# Pairing a minibinder with a strand edge of a Xanthobacter thioesterase

The site on this target, a thioesterase superfamily protein from Xanthobacter, posed a problem of mixed chemistry. An exposed strand offered backbone hydrogen bonds, but its hydrophobic side chains lay among charged ones, beside a largely polar helix. A binder had to cover the nonpolar surface without stranding polar groups away from water.

Target sequence: MTAREKPPLPTLDDFPVKASDTIRYGDTDKLGHVNNAVFSTFLETGRTRLLWGGAAAVAPEHASFVLARLVLDYRAEMLWPGEALIGTGVLSVGNSSITLSQAIFQGERCTATAETVLVLFDMVTRRPQPLPEESRARLADLKMRRPG

Starting minibinder, 93 residues: GRTIDVDVRFEPERGRYVVRAGGRRYIVPVGPAPRAFDLDRALVAVLSILGPEISRHLSEGFVEMDIDNDDFDGDRMRIRIIFLSAEERRRFR

Here is the predicted structure of the unmutated complex.
Amino acid sequence: MTAREKPPLPTLDDFPVKASDTIRYGDTDKLGHVNNAVFSTFLETGRTRLLWGGAAAVAPEHASFVLARLVLDYRAEMLWPGEALIGTGVLSVGNSSITLSQAIFQGERCTATAETVLVLFDMVTRRPQPLPEESRARLADLKMRRPG
Amino acid sequence: GRTIDVDVRFEPERGRYVVRAGGRRYIVPVGPAPRAFDLDRALVAVLSILGPEISRHLSEGFVEMDIDNDDFDGDRMRIRIIFLSAEERRRFR
């Protein structure tokens, strides 16, 4: 056991990429809580903003990042109405993969964190491909401002 | 921690995901739109089905999902969902 259980929760400002999404009435279960599947949808909004939100897409033509692993840490309930804010940043860059840090907020409250692994696939051959230098350069500009 | 193994198959001709989890079978219609198996949409379908169980674990611990997409050319995905206590999470990280 380390001296600490977990690092403190992040704030939105820890993330280089920010996105928002609307919490819909239909997103809630009968108890008034946002369904867990909707958290994944919010995370996708964040990833999309990182991968496509700059001057050029991170992936080259004919390739796409696909989700390979997701570790979710649910921290608090989200309630309708409101807005979800999503922070996304790069933790590490592998040969054909990237690891992202993501977090979801309602107001200033962090409601979930995620560690997300994406693999770059050639969509014609349907096989992983190495990250081109252009993609690596863009990902370097998208690194987390603070680890953890 | 407790695990659930999930098998997801995309049936493009019927426009649906077929999810098998915990000995049960679920149908999630999505239409014929995808040209290929969409891992993010498959994950959303799984989380929709397992939402109540995941919600029950929110205050107790953490949910980890490992996605096996080695068979990318197929219409199939396997997911291992792991429900971890805070203590278990510390030991396995």

The starting binder laid its fourth strand along the target's strand and its first helix against the neighboring surface. Every structure and effect reported here came from a model's prediction of the interface, not from measurement. Each candidate carried mutations to the baseline, the best binder up to that point, and was compared with it.

## The paired strands and the adjoining helix

Candidate 1 changed aspartate 66 to isoleucine and arginine 89 to methionine, and was a far better predicted binder. Asp66 had only grazed target Arg69, whereas Ile66 packed against target Val71; position 89 made marginal contact before and after. The binder shifted, and its Val63 gained a backbone hydrogen bond and packing with target Tyr74. A branched, strand-favoring residue plausibly suited the pairing, though the mutations were not separated here. Both entered the baseline.

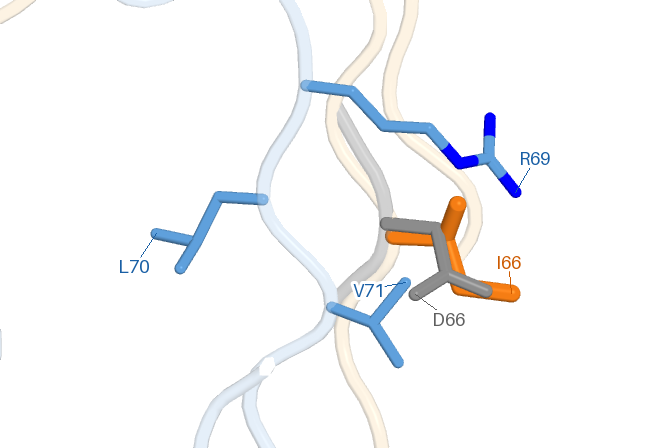
Aspartate 66 (gray) to isoleucine (orange) near target Arg69, Leu70 and Val71 (blue), with the old binder laid onto the new pose. The close-ups each come from a single predicted structure, whose polar contacts are dashed; the discussion ignores those that don't recur across predictions.

Candidate 2, valine 63 to alanine with aspartate 68 to leucine, was much less likely to bind, by the model. Ala63 kept the backbone bond to target Tyr74 but lost the packing, while Leu68 replaced a salt bridge to target Arg69 with simple contact. Either loss could have mattered, and the baseline stood.

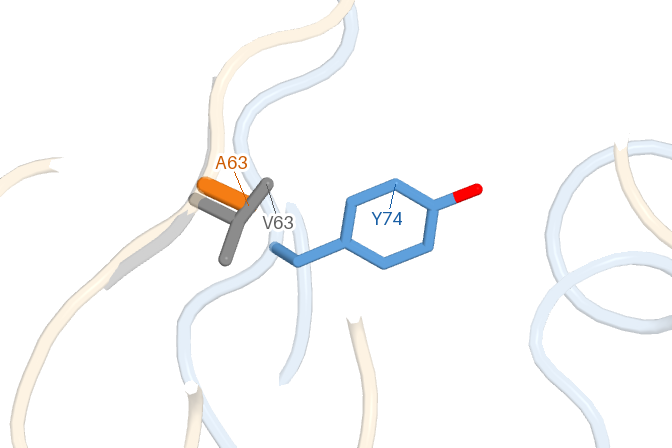
Valine 63 to alanine beside target Tyr74.

Candidate 3 combined isoleucine 54 to threonine, glutamate 64 to histidine and phenylalanine 92 to serine. The predicted effect was negative, and none was kept. Thr54 still touched target Asn36 but no longer Tyr74, and Ser92 gave up a faint contact. His64 hydrogen-bonded to target Asp73, seemingly a favorable exchange, so the lost packing at 54 was the likelier cost.

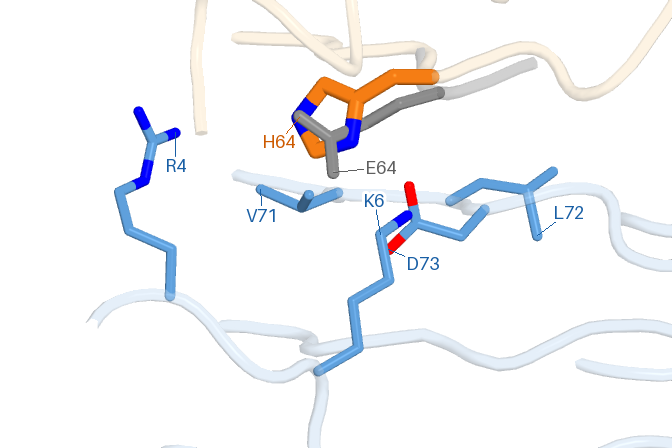
Glutamate 64 to histidine near target Val71 and Asp73.

Candidate 4, glycine 51 to asparagine with glutamate 64 to arginine, was expected to enhance affinity and became the baseline. Gly51 had offered target Asn36 only a backbone hydrogen bond; Asn51 bonded to both its backbone and side chain, and rested against target Asn35. Arg64 turned a like-charge approach to target Asp73 into a salt bridge. Both improved the polar match, but their shares were unresolved.

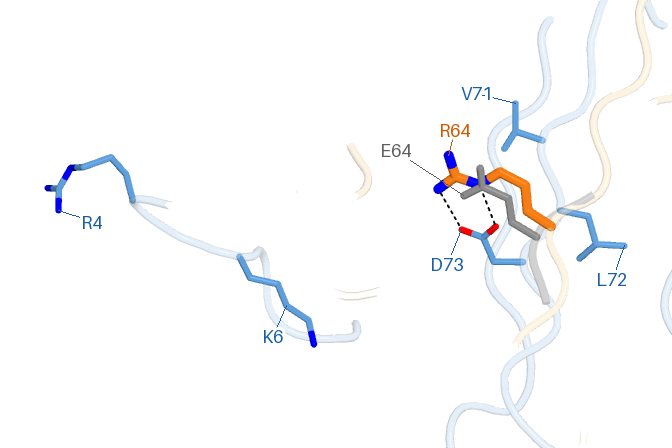
Glutamate 64 to arginine near target Val71 and Asp73.

In candidate 5, serine 55 to arginine and phenylalanine 62 to tyrosine left predicted binding about the same and were not adopted. Ser55 had hardly reached the target, while Arg55 met its Asp29, His33 and Glu77, forming a salt bridge with Asp29. Tyr62 lay against target Arg75 as Phe62 had. The added contacts brought no evident benefit.

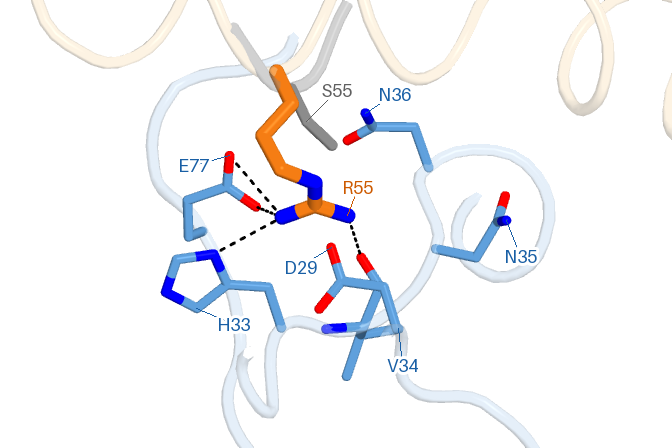
Serine 55 to arginine near target Asp29, His33 and Glu77.

Candidate 6, arginine 91 to lysine, was predicted to be harmless. Neither side chain held a steady contact with the target, and the baseline kept arginine.

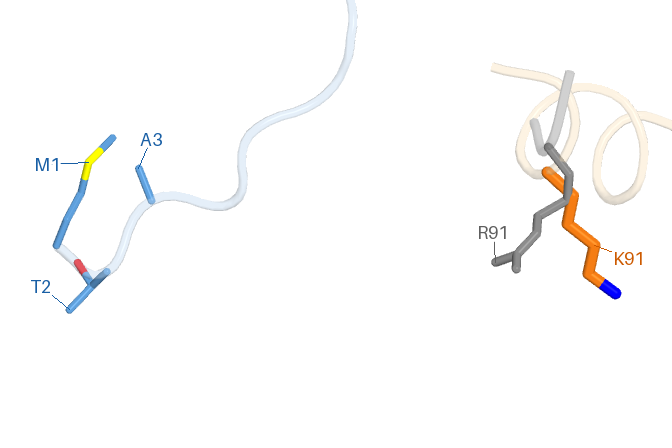
Arginine 91 to lysine with target Met1, Thr2 and Ala3.

## Around target Asp73, Tyr74 and Arg75

Candidate 7 changed methionine 65 to valine alone, and the predicted effect was strongly positive. The backbone bond to target Leu72 persisted, while side-chain packing moved from that leucine to target Tyr74. Elsewhere, binder Ser55 and Met89 gained hydrogen bonds with target Asp29 and Lys6, respectively. Compact, strand-favoring valine probably fitted the paired strands better than flexible methionine. It joined the baseline.

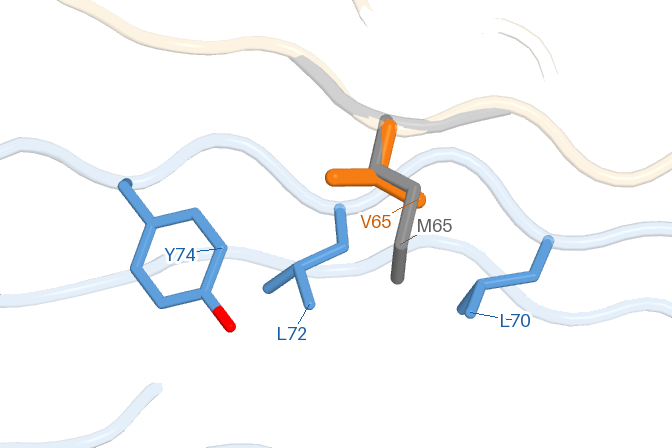
Methionine 65 to valine among target Leu70, Leu72 and Tyr74.

Candidate 8, phenylalanine 62 to tyrosine by itself, had a neutral predicted effect and was not retained. Either ring lay against target Arg75, so the hydroxyl apparently added nothing. The new bonds to target Asp29 and Lys6 disappeared, suggesting that they had contributed little to the preceding gain.

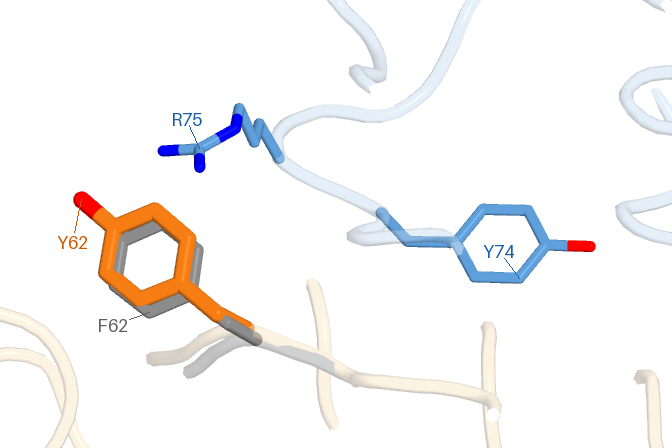
Phenylalanine 62 to tyrosine beside target Tyr74 and Arg75.

Candidate 9 carried leucine 47 to methionine, leucine 58 to serine and arginine 91 to aspartate. It was a far poorer predicted binder and was dropped. Met47 preserved contact with target Ala37 and Tyr74, and position 91 stayed peripheral. Ser58 hydrogen-bonded to target Glu77 but surrendered leucine's packing against that residue and target Tyr74. Uncovering the aromatic ring was the most plausible cause.

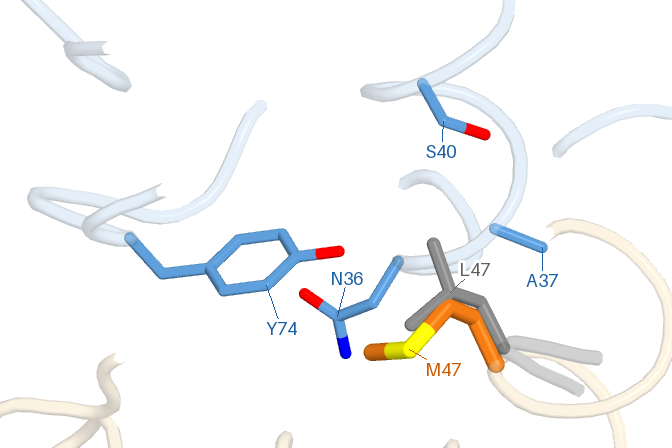
Leucine 47 to methionine near target Ala37 and Tyr74.

Candidate 10 returned methionine 89 to arginine and was about as likely to bind, by the model. Packing against target Asp73 became a salt bridge, perhaps offset by the nearby positive charge of target Arg75. Met89 stayed, but the neutral reversal pointed to Ile66 as the main contributor in candidate 1.

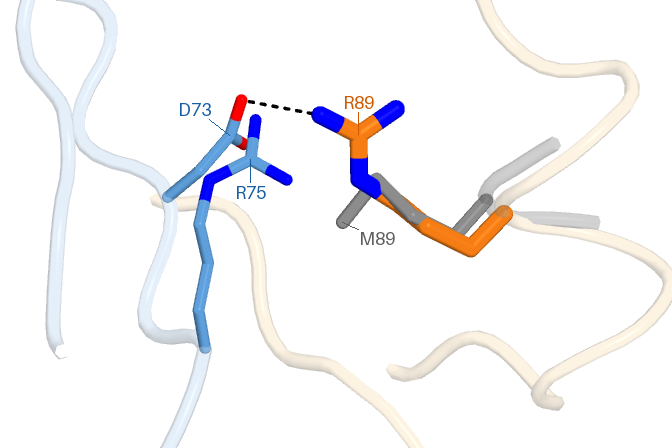
Methionine 89 to arginine near target Asp73 and Arg75.

## Along target Leu67 to Val71

Candidate 11 changed isoleucine 66 to valine, glutamate 88 to aspartate and phenylalanine 92 to isoleucine, with no expected change in affinity. By then Ile66 only brushed the target strand, as did Val66, and the other positions made little or no contact. Strand preference may have mattered more at 66 than any particular contact. The baseline was unchanged.

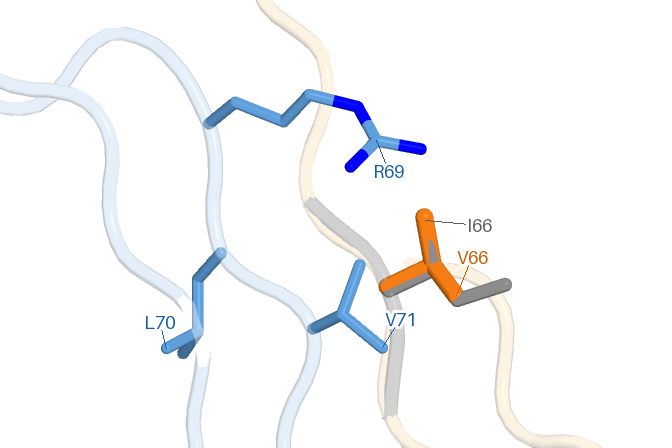
Isoleucine 66 to valine opposite target Arg69, Leu70 and Val71.

Candidate 12, arginine 41 to histidine with isoleucine 67 to histidine, was predicted to be harmless but was not carried forward. Position 41 had no steady contact either way. Binder His67 lost side-chain packing against target Leu70, yet kept the backbone bond to it and contact with target Leu67, which apparently sufficed.

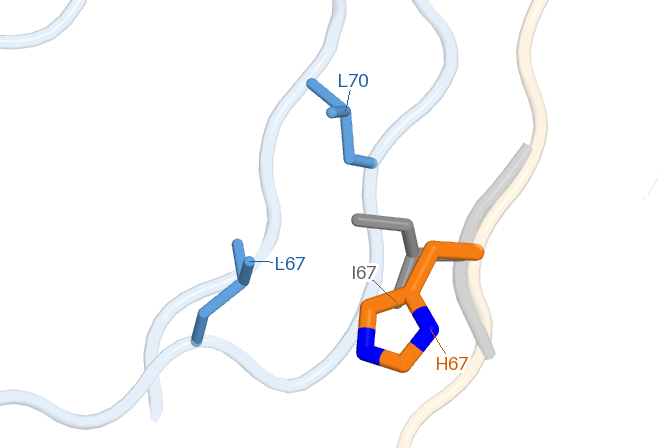
Isoleucine 67 to histidine beside target Leu67 and Leu70.

In candidate 13, valine 63 to glutamine and isoleucine 67 to serine were expected to reduce affinity sharply, and both were discarded. Their backbone bonds survived, but Gln63 stopped packing against target Tyr74, and Ser67 against target Leu67 and Leu70. As in candidate 2, backbone pairing seemed insufficient without side-chain support, although neither mutation was isolated.

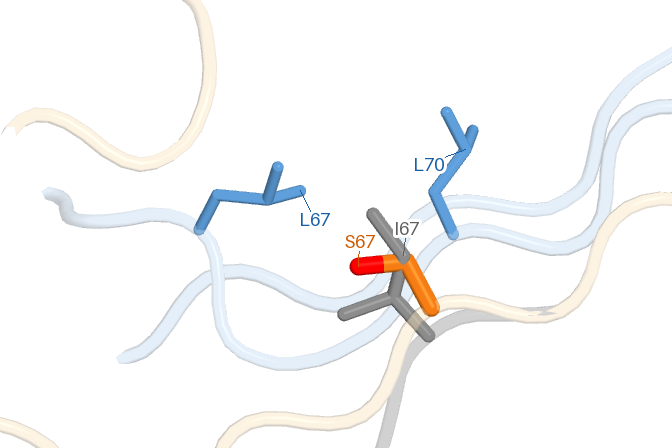
Isoleucine 67 to serine beside target Leu67 and Leu70.

Candidate 14, aspartate 70 to valine, made no appreciable predicted difference and left the baseline in place. Asp70 had lacked a steady partner, whereas Val70 touched target Ala68. Binder Asn69 meanwhile lost hydrogen bonds to the backbone of target Leu67 and Ala68, possibly cancelling the gain.

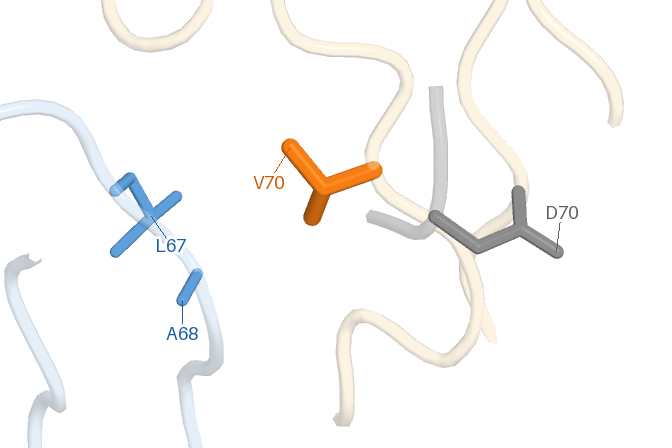
Aspartate 70 to valine near target Leu67 and Ala68, with the old binder laid onto the new pose.

Candidate 15, isoleucine 67 to glutamine, was a comparable predicted binder and was not kept. Like histidine, glutamine retained contact with target Leu67 and the backbone bond to target Leu70, while losing packing against the latter. The position seemed to accept polar side chains long enough to reach target Leu67.

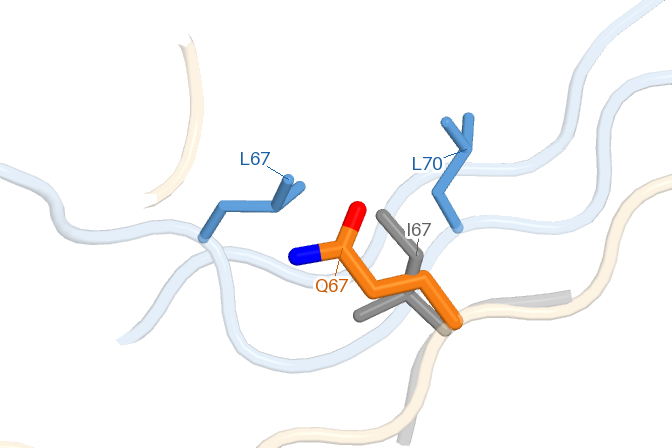
Isoleucine 67 to glutamine beside target Leu67 and Leu70.

## The face of the binder's first helix

Candidate 16 combined leucine 39 to proline, valine 44 to glutamine and aspartate 70 to valine. It was more likely to bind, by the model, and became the baseline. Pro39 touched target Leu67 as leucine had, position 44 still skimmed the target helix, and Val70 again met target Ala68. Binder Asp40 and Leu43 gained packing against target Leu67 and Leu70, respectively. Since Val70 alone had been neutral, the helix mutations or the combination presumably mattered, but their own contacts did not explain how.

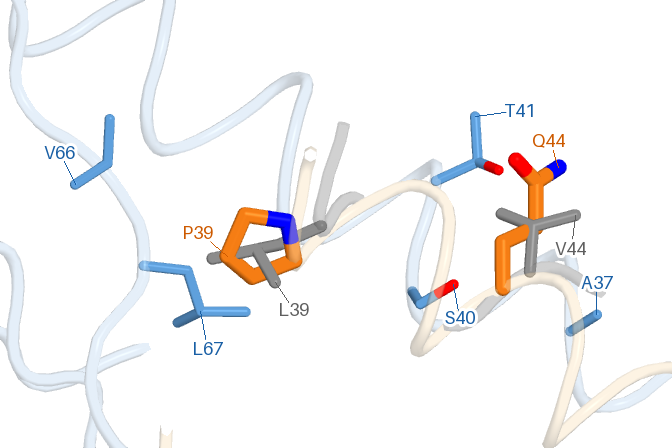
Valine 44 to glutamine and leucine 39 to proline, with target Ala37, Ser40, Thr41, Val66 and Leu67.

Candidate 17 changed leucine 43 to phenylalanine, isoleucine 54 to asparagine and phenylalanine 72 to asparagine, a set predicted to be very harmful. Phe43 kept contact with target Leu70 and traded target Ser40 for Leu67. Asn54 lost hold of target Asn36 and Tyr74, and Asn72 of target Val66 and Phe121. Removing hydrophobic packing at both ends of the site probably explained much of the decline. The baseline stood.

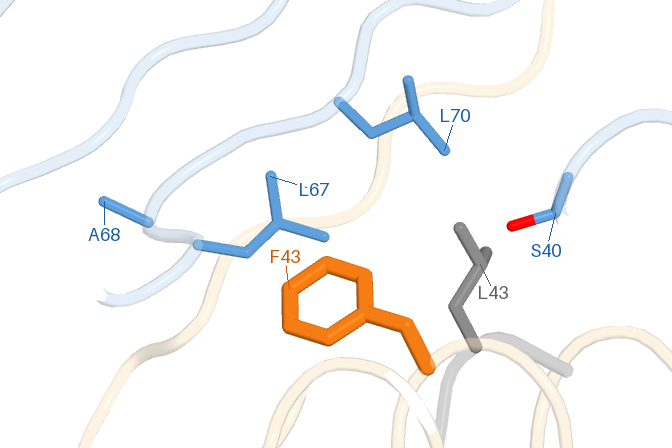
Leucine 43 to phenylalanine near target Ser40, Leu67 and Leu70.

Candidate 18 carried leucine 58 to glutamate, methionine 89 to histidine and phenylalanine 92 to valine. The predicted effect was strongly negative, and the set was rejected. Glu58 abandoned packing against target Tyr74 and placed a negative charge near target Glu77. His89 exchanged contact with target Asp73 for a hydrogen bond to target Arg75, and position 92 remained unengaged. Because 89 and 92 had tolerated other substitutions, Glu58 was the leading suspect.

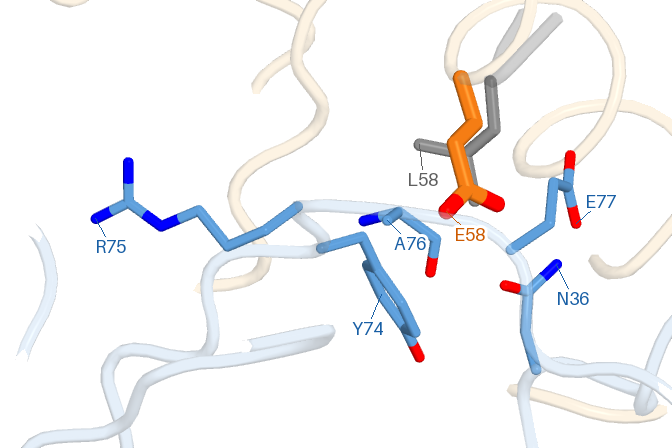
Leucine 58 to glutamate near target Tyr74 and Glu77.

## The whole interface

Candidate 16 was the best design overall and a far better predicted binder than the start. It carried Pro39, Gln44, Asn51, Arg64, Val65, Ile66, Val70 and Met89.

Final sequence: GRTIDVDVRFEPERGRYVVRAGGRRYIVPVGPAPRAFDPDRALQAVLSILNPEISRHLSEGFVRVIIDNVDFDGDRMRIRIIFLSAEEMRRFR

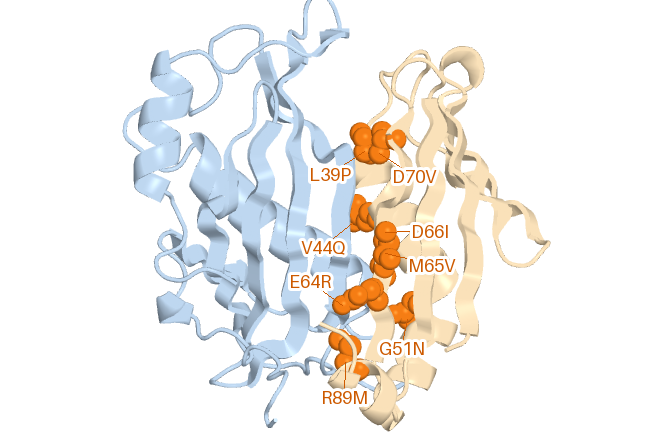
The final complex, with the target pale blue, the binder pale orange and side chains that differ from the start as orange spheres.

The predictions favored a binder strand whose positions 63, 65 and 67 paired with the backbone of target Tyr74, Leu72 and Leu70, with valine at 65 and isoleucine or valine at 66. They also favored a hydrophobic cluster around target Tyr74, formed by binder Leu47, Ile54, Leu58, Val63 and Val65. Matched polar partners were favored as a pair: binder Asn51 for target Asn36, and binder Arg64 for target Asp73. At the other end, the preferred designs kept a side chain at 67 that reached target Leu67, and Phe72 against target Val66 and Phe121. Binder positions 55, 62, 89 and 91 allowed some variation.

The main thing to avoid, by the model, was a small or polar residue at binder position 54, 58 or 63, including an acid beside target Glu77. Those mutations always came with others, but every candidate in which one of these positions lost its packing against target Tyr74 was a poorer predicted binder.